The binder covers a surface of the tail terminator protein where strands, loops and one side of a helix meet. Aromatic and aliphatic side chains lie there among exposed backbone groups and charged residues.

Target sequence: MTLNKRIIEALESLGLPVVPWMDTQQYERCLIFNYSALPTGHADDTPAFELYLVQVHYICPSGYNSLTERKAVKRALFQAGFSWPEETPANDSAQKNRGNKQHYVFECQWLEGTDDGADEC

Starting minibinder, 88 residues: PSEEELKRKLKIAVINAKEVAKEFLPESELPSDEEIDEIAKVYPHVLVVAGSIFLSNMEKLSDPEERKMAKKQFARTVLKLYKRWLNR

Folding the sequences together gives this model.
């Protein structure tokens, strides 16, 4: 299963649009994700693994009570096997263009490659 | 990421791996302490990374049930490495 699909499936139960990389639909309430490989000092000739930094952007209207959904995002990612997400409020000039919306970034890690494909059912 | 730092992190990861394995893995799937030492020789980098994620989770989490889930997550990784080691 791809990392894209893992992130989408982890967040699917929240009932929000889950969009890769950027929100081209201008949703009022949504989750936008990206990821990148992190350096691991990998010098081992045995099976390769990859460490990913995953970012999930949570956007909602300024008057929305986001506390329950923000906790649910962290729990959903953690239950899917991601590391416990670090939550940071975003402060960017995009707030002016979005009518004073809330924006939180959840950062977590995904360790890939511990599951040997030869033995996966 | 010096060789000395890797060795230090690996020792910590091995200690924690032995603890979470004994606490959360069933007897039928529990690697011995010696088997975990052998796993650490074959998969040192992945064990260090997984151990570092575990320590980071434990620093962030205060709720006992969430801390238990973090231990289970690390124990599951130890089990996957054990099964891979058995099949090498």
């Amino acid at each position: 299963m791809t990392l894209n699909k893992r992130i989408i499936e982890a967040l699917e139960s929240l009932g929000l649009p889950v969009v890769p990389w950027m929100d081209t639909q201008q949703y009022e309430r949504c989750l936008i994700f990206n990821y990148s490989a992190l350096p691991t000092g990998h010098a081992d000739d045995t099976p390769a693994f990859e460490l990913y930094l995953v970012q999930v952007h949570y956007i909602c209207p300024s008057g929305y009570n986001s506390l329950t959904e923000r906790k649910a995002v962290k729990r959903a990612l953690f239950q899917a096997g991601f590391s416990w997400p670090e939550e940071t409020p975003a402060n960017d000039s995009a707030q002016k263009n979005r009518g004073n919306k809330q924006h939180y970034v959840f950062e977590c890690q995904w360790l890939e490659g511990t599951d040997d494909g030869a033995d996966e059912c | 990421p010096s060789e000395e730092e890797l060795k230090r992190k690996l020792k910590i990861a091995v200690i924690n791996a032995k603890e979470v394995a004994k606490e959360f893995l069933p007897e039928s799937e529990l690697p011995s302490d010696e088997e975990i030492d052998e796993i650490a020789k074959v998969y040192p980098h992945v064990l260090v990374v997984a151990g570092s994620i575990f320590l980071s989770n434990m620093e962030k989490l205060s709720d006992p049930e969430e801390r238990k889930m973090a231990k289970k997550q690390f124990a599951r990784t130890v089990l996957k490495l054990y099964k891979r080691w058995l099949n090498r």

At the start, the binder's third helix lies against target Phe49, Leu51, Leu111 and Trp84, while its fourth helix reaches from target Arg75 and Phe78 to Asp115 and Asp116. All structures described here are predictions, and effects on binding are computed from them rather than measured. Each trial makes one or two swaps in the binder and is compared with the best design so far.

## Trial 1: Lys60 and Arg84

Lys60→Tyr with Arg84→Tyr is predicted to impair binding severely. Originally, Lys60 in the third helix rests on target Trp84 and forms a salt bridge with Glu86. Binder Arg84, in the fourth helix, touches target Pro47, hydrogen-bonds to the Gly113 backbone and pairs with Asp116. The variant cannot be placed reliably on the target. Lost charge pairing is a plausible cause, though neither swap is tested alone.

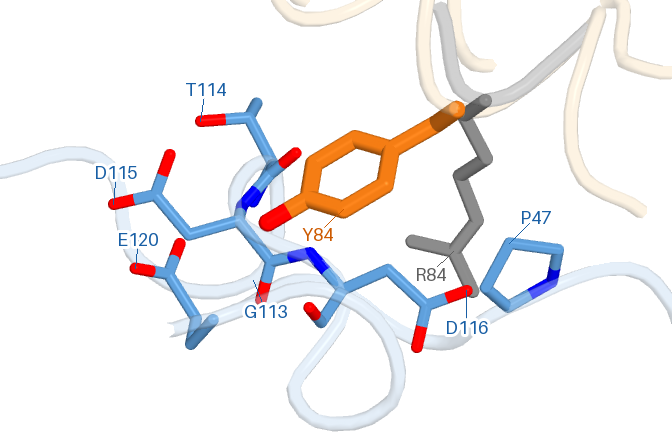
Arg84→Tyr laid onto the earlier pose, with the old side chain gray, the new one orange, and target residues including Pro47, Gly113 and Asp116 blue. Dashes in these pictures mark polar contacts in a single prediction; a bond that most other predictions lack is treated as absent in the text.

## Trial 2: Val49 and Asn57

With Val49→Ser and Asn57→Ser, both in the third helix, the design is expected to be a much weaker binder. Val49 sits against target Phe49, Leu51 and Leu111, and Asn57 hydrogen-bonds to the backbone of target Trp84. The serines only graze the target, probably being too small to fill the first site or reach across the second. New contacts from binder Tyr43, Leu81 and Arg84 to target Phe49 do not compensate.

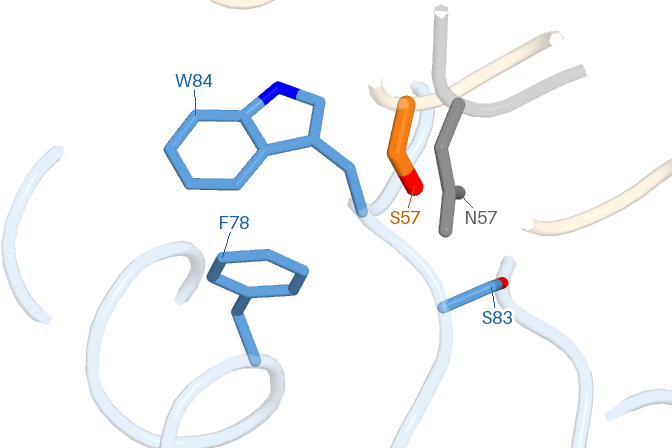
Asn57→Ser beside target Phe78, Ser83 and Trp84.

## Trial 3: Glu66 and Met69

Predicted binding is greatly reduced by Glu66→Ile with Met69→Leu. In the starting fourth helix, Glu66 pairs with target Arg75 and touches Trp84, while Met69 lies on target Phe78 and Gln79. No dependable arrangement emerges for the variant. Isoleucine cannot form the salt bridge, and branched leucine may fit less well than flexible methionine, so either could be responsible.

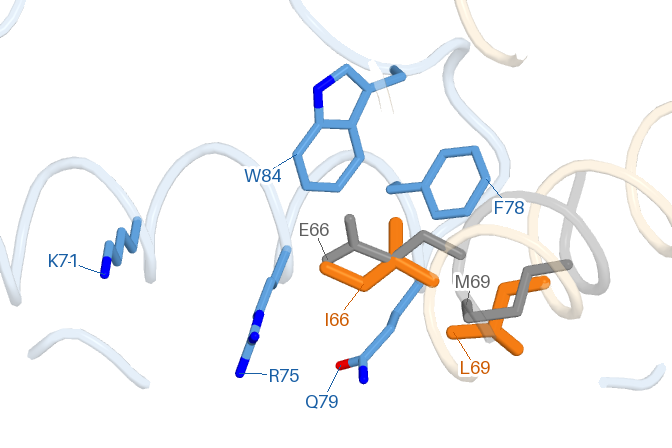
Glu66→Ile and Met69→Leu near target Arg75, Phe78, Gln79 and Trp84.

## Trial 4: Met69

The Met69→His variant is predicted to bind far more weakly. It replaces the side chain lying on target Phe78 and Gln79, and the binder's position becomes uncertain. Methionine can mould itself to an aromatic surface, which the more rigid, polar histidine may be unable to do here.

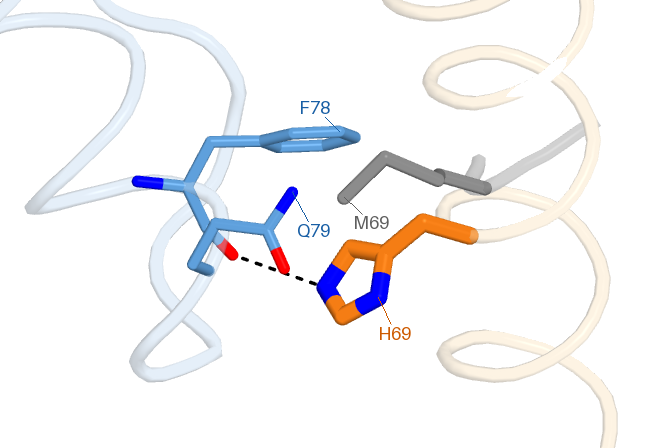
Met69→His with target Phe78 and Gln79.

## Trial 5: Leu61

Leu61→Gln sharply reduces predicted binding. From the loop between the third and fourth helices, Leu61 nestles against target Phe78 and Trp84. With glutamine, the complex is too uncertain to assign contacts. The likely explanation is that these aromatic rings favor a nonpolar partner over an amide that is costly to remove from water.

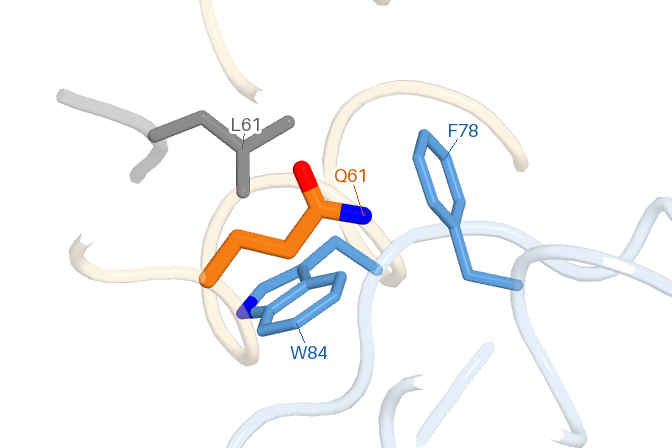
Leu61→Gln superimposed on the earlier pose, beside target Phe78 and Trp84.

## Trial 6: Ile53

Ile53→Phe is expected to give a far weaker binder. Ile53, in the third helix, only brushes target Leu51, Ser83, Gln109 and Leu111, yet the larger residue leaves the binder without a well-defined placement. Light contact need not mean spare room, and the ring may be too bulky for this gap.

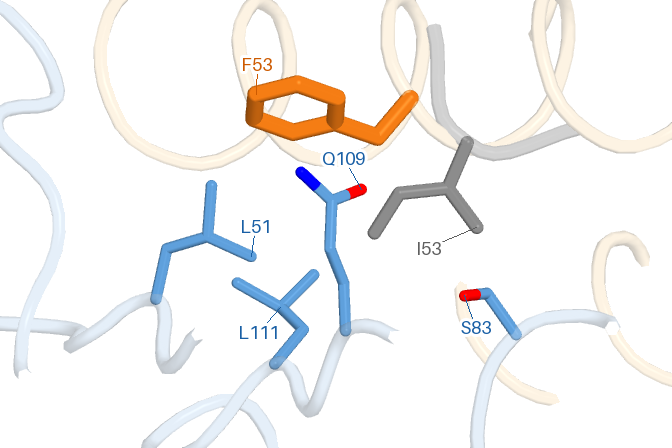
Ile53→Phe laid onto the earlier pose, among target Leu51, Ser83, Gln109 and Leu111.

## Trial 7: His45 and Gln73

Together, His45→Glu and Gln73→Arg are predicted to improve binding, and both are carried forward. In the fourth helix, Gln73 hydrogen-bonds to the backbone of target Gly81 and Phe82. Arginine bonds to the backbone of Phe78 and Phe82 and also lies against Phe78 and Gly81. Binder Glu66 meanwhile shifts its packing from target Trp84 to Phe78.

Position 45, in the third helix, stays peripheral: histidine skims target Gly41, Asp44 and Phe49, and glutamate skims His42. Arginine's long chain and affinity for carbonyl oxygens make it the likelier source of the predicted gain, but the trial does not separate the swaps.

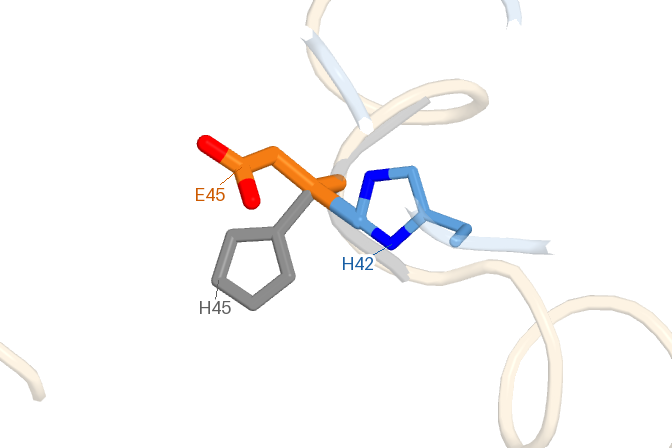
His45→Glu near target His42, with the old binder laid onto the new pose.

## Trial 8: Arg84

Predicted binding is essentially unchanged by Arg84→Leu, and the swap is not kept. In the best design so far, binder Arg84 rests on target Phe49, whereas leucine rests on Pro47. One packing contact appears to substitute for another, suggesting that positive charge is dispensable here at this stage.

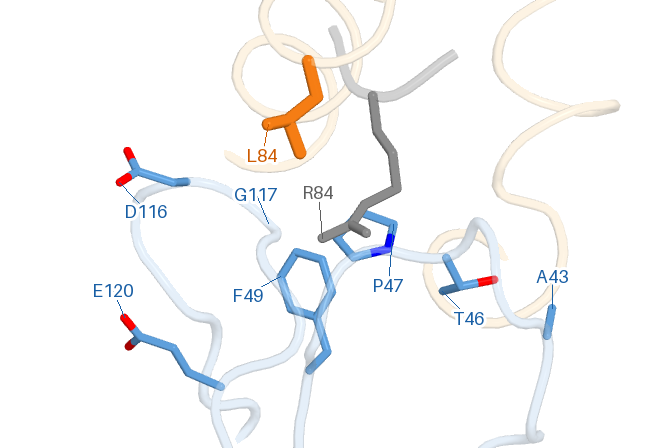
Arg84→Leu with target residues including Thr46, Pro47, Phe49 and Asp116.

## Trial 9: Ile53 and Arg73

A design carrying Ile53→Tyr and Arg73→Asn is predicted to bind much more weakly. Beforehand, Ile53 contacts target Gln109 and Arg73 holds the backbone of target Phe78 and Phe82. Afterwards, no trustworthy complex is obtained. Tyrosine may crowd the interface, as proposed for phenylalanine, and asparagine may lack the necessary reach, but their shares are unknown.

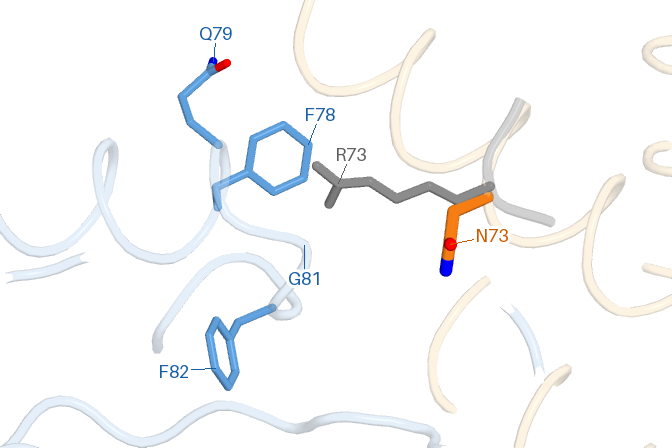
Arg73→Asn superimposed on the earlier pose, with target Phe78, Gln79, Gly81 and Phe82.

## Trial 10: Ile53

Ile53→Leu is predicted to impair binding. Leucine keeps the contact with target Gln109 and adds Leu111, so the contacts do not explain the loss. Taken with the aromatic swaps, the result suggests that isoleucine's particular shape matters, since even its isomer falls short.

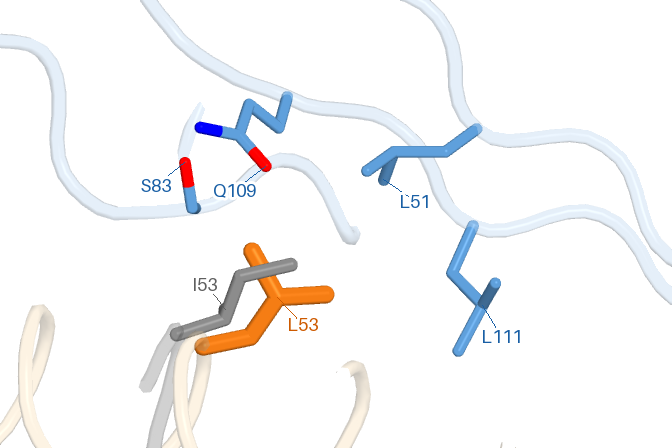
Ile53→Leu among target Leu51, Ser83, Gln109 and Leu111.

## Trial 11: Arg73 and Arg84

With Arg73→Asn and Arg84→Lys, predicted binding is much weaker. Asn73 loses the backbone hydrogen bonds and scarcely reaches target Phe78, Gly81 and Phe82, while binder Glu66 moves from target Phe78 back to Trp84. Lys84 keeps target Phe49, adding contact with Ala48 and a salt bridge with Asp115. Because position 84 also tolerates leucine, the shortening at 73 is the more probable cause.

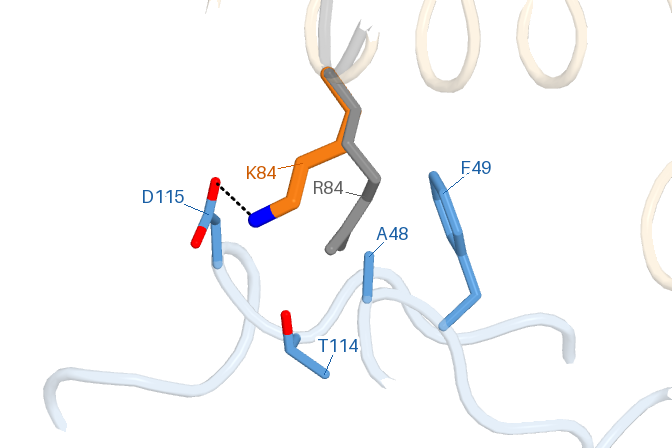
Arg84→Lys near target Ala48, Phe49, Thr114 and Asp115, with the old binder laid onto the new pose.

## Trial 12: Ala50

The Ala50→Gly variant is expected to be a weaker binder. Both residues make only glancing contact with target Leu111, which leaves the difference unexplained. Glycine favors helices much less than alanine does, so it may loosen the third helix, which presents much of the binding surface.

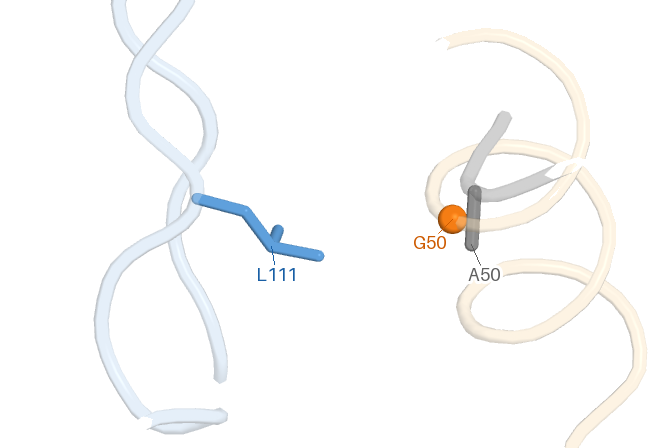
Ala50→Gly beside target Leu111.

## Trial 13: Leu30 and Arg73

Predicted binding is reduced when Leu30→Thr accompanies Arg73→Gln. Position 30 lies in a loop and makes no persistent target contact with either residue. Gln73 recovers its original bonds to the backbone of target Gly81 and Phe82 but lacks arginine's packing, and binder Glu66 again trades target Phe78 for Trp84. This supports a preference for arginine, although an effect of Thr30 on the fold cannot be excluded.

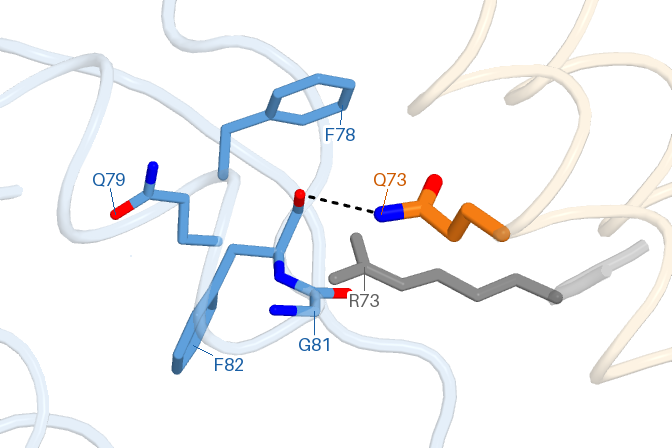
Arg73→Gln with target Phe78, Gln79, Gly81 and Phe82.

## Trial 14: Tyr43

Tyr43→Thr is predicted to impair binding greatly. This loop residue touches target Pro47 in the starting design, but by now neither tyrosine nor threonine engages the target consistently. The interface offers no explanation, though the ring might support the binder's own structure just before the third helix.

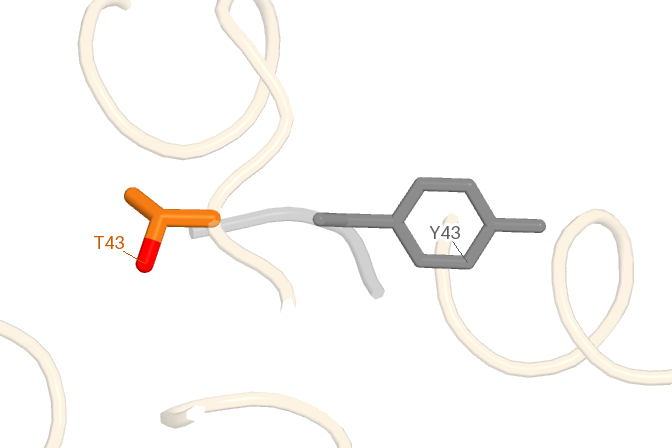
Tyr43→Thr with the old binder laid onto the new pose and no target residue near enough to draw.

## Trial 15: Val46

With Val46→Asp, the design is predicted to bind more tightly, and the swap is carried forward. Valine, early in the third helix, simply leans on target Phe49. Aspartate hydrogen-bonds to target His42 and the backbone of Ala48 and Phe49, while fitting against these residues and Pro47. Its carboxylate probably satisfies hydrogen-bond donors that valine cannot use. Elsewhere, binder Val49 gains target Thr40, and binder Ile53 exchanges target Gln109 for Leu111 and Cys121.

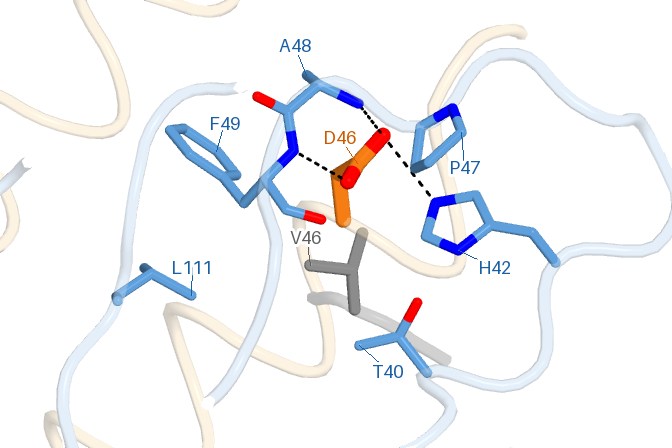
Val46→Asp with target residues including His42, Pro47, Ala48 and Phe49.

## Trial 16: Arg73 and Leu81

Arg73→Phe with Leu81→Phe makes predicted binding far weaker. Besides its earlier contacts, Arg73 now forms a salt bridge with target Glu120 and bonds to the Cys121 backbone. Binder Leu81, further along the fourth helix, meets target Phe49. The variant's placement is unresolved. Phenylalanine cannot reproduce arginine's polar interactions, and a ring at 81 may add crowding, but neither effect is isolated.

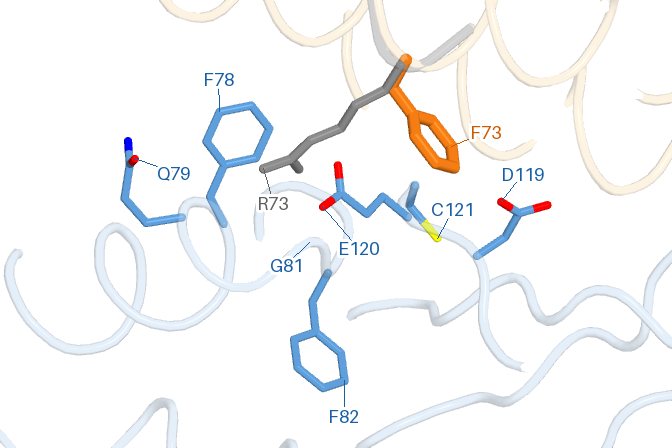
Arg73→Phe laid onto the earlier pose, near target Phe78, Phe82, Glu120 and Cys121.

## Trial 17: Glu45 and Lys60

Combining Glu45→Ile and Lys60→Arg is expected to give a much weaker binder. Glu45 now lies against target Gly41 and His42, and Lys60 still contacts target Trp84 and Glu86. The variant yields no credible binding geometry. Isoleucine may suit the polar loop poorly, or arginine, despite keeping the charge, may not fit where lysine does.

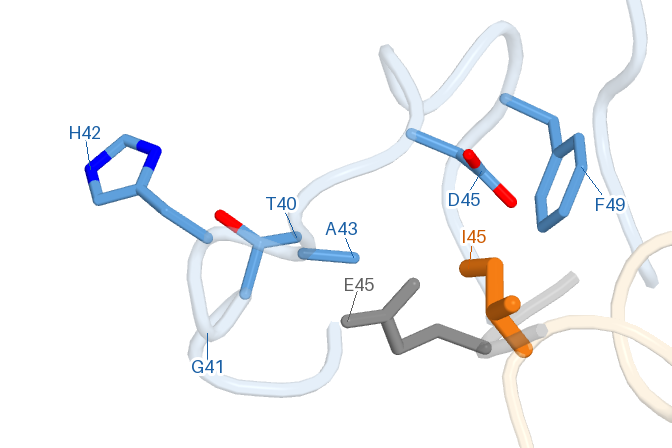
Glu45→Ile with target residues including Gly41, His42 and Phe49.

## What the predictions favor

The best design overall comes from trial 15 and carries His45→Glu, Val46→Asp and Gln73→Arg. It is predicted to bind far more tightly than the starting design, with a confidently modelled interface.

Final sequence: PSEEELKRKLKIAVINAKEVAKEFLPESELPSDEEIDEIAKVYPEDLVVAGSIFLSNMEKLSDPEERKMAKKRFARTVLKLYKRWLNR

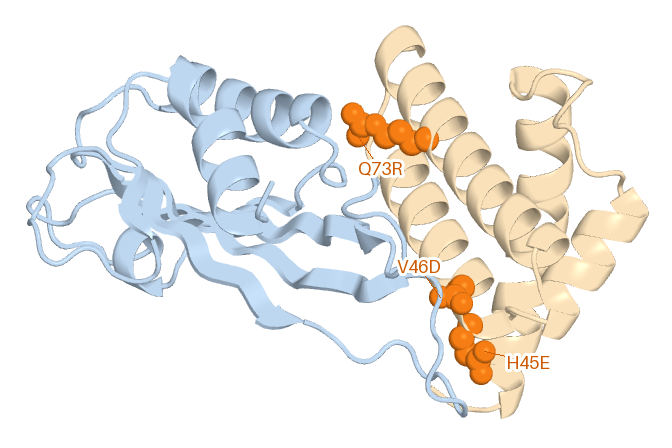
The final complex, with the target pale blue, the binder pale orange and side chains that differ from the start as orange spheres.

The predictions favor polar side chains that reach the target's exposed backbone. Binder Asp46 serves the stretch from target His42 to Phe49, Asn57 bonds to target Trp84, and Arg73 links target Phe78 and Phe82 with the tail at Glu120 and Cys121. The evidence is most direct for Asp46, since the other two change only alongside another swap.

Between these sites, the models favor nonpolar side chains of moderate size: Val49 against target Thr40 and Leu51, Ile53 against target Leu111, Leu61 against target Phe78 and Trp84, Met69 against target Phe78, and Leu81 against target Phe49. Complementary charges complete the interface, with binder Lys60, Glu66, Arg76, Lys80 and Arg84 pairing with target Glu86, Arg75, Glu120, Asp119 and Asp115, respectively. Their individual value is less certain, and position 84 accepts leucine in an earlier design.

The predictions argue against aromatic rings or even leucine at binder position 53, polar replacements at 61 and 69, and probably shorter or uncharged residues at 73. They also favor keeping Tyr43 and Ala50, although these contribute little direct contact with the target.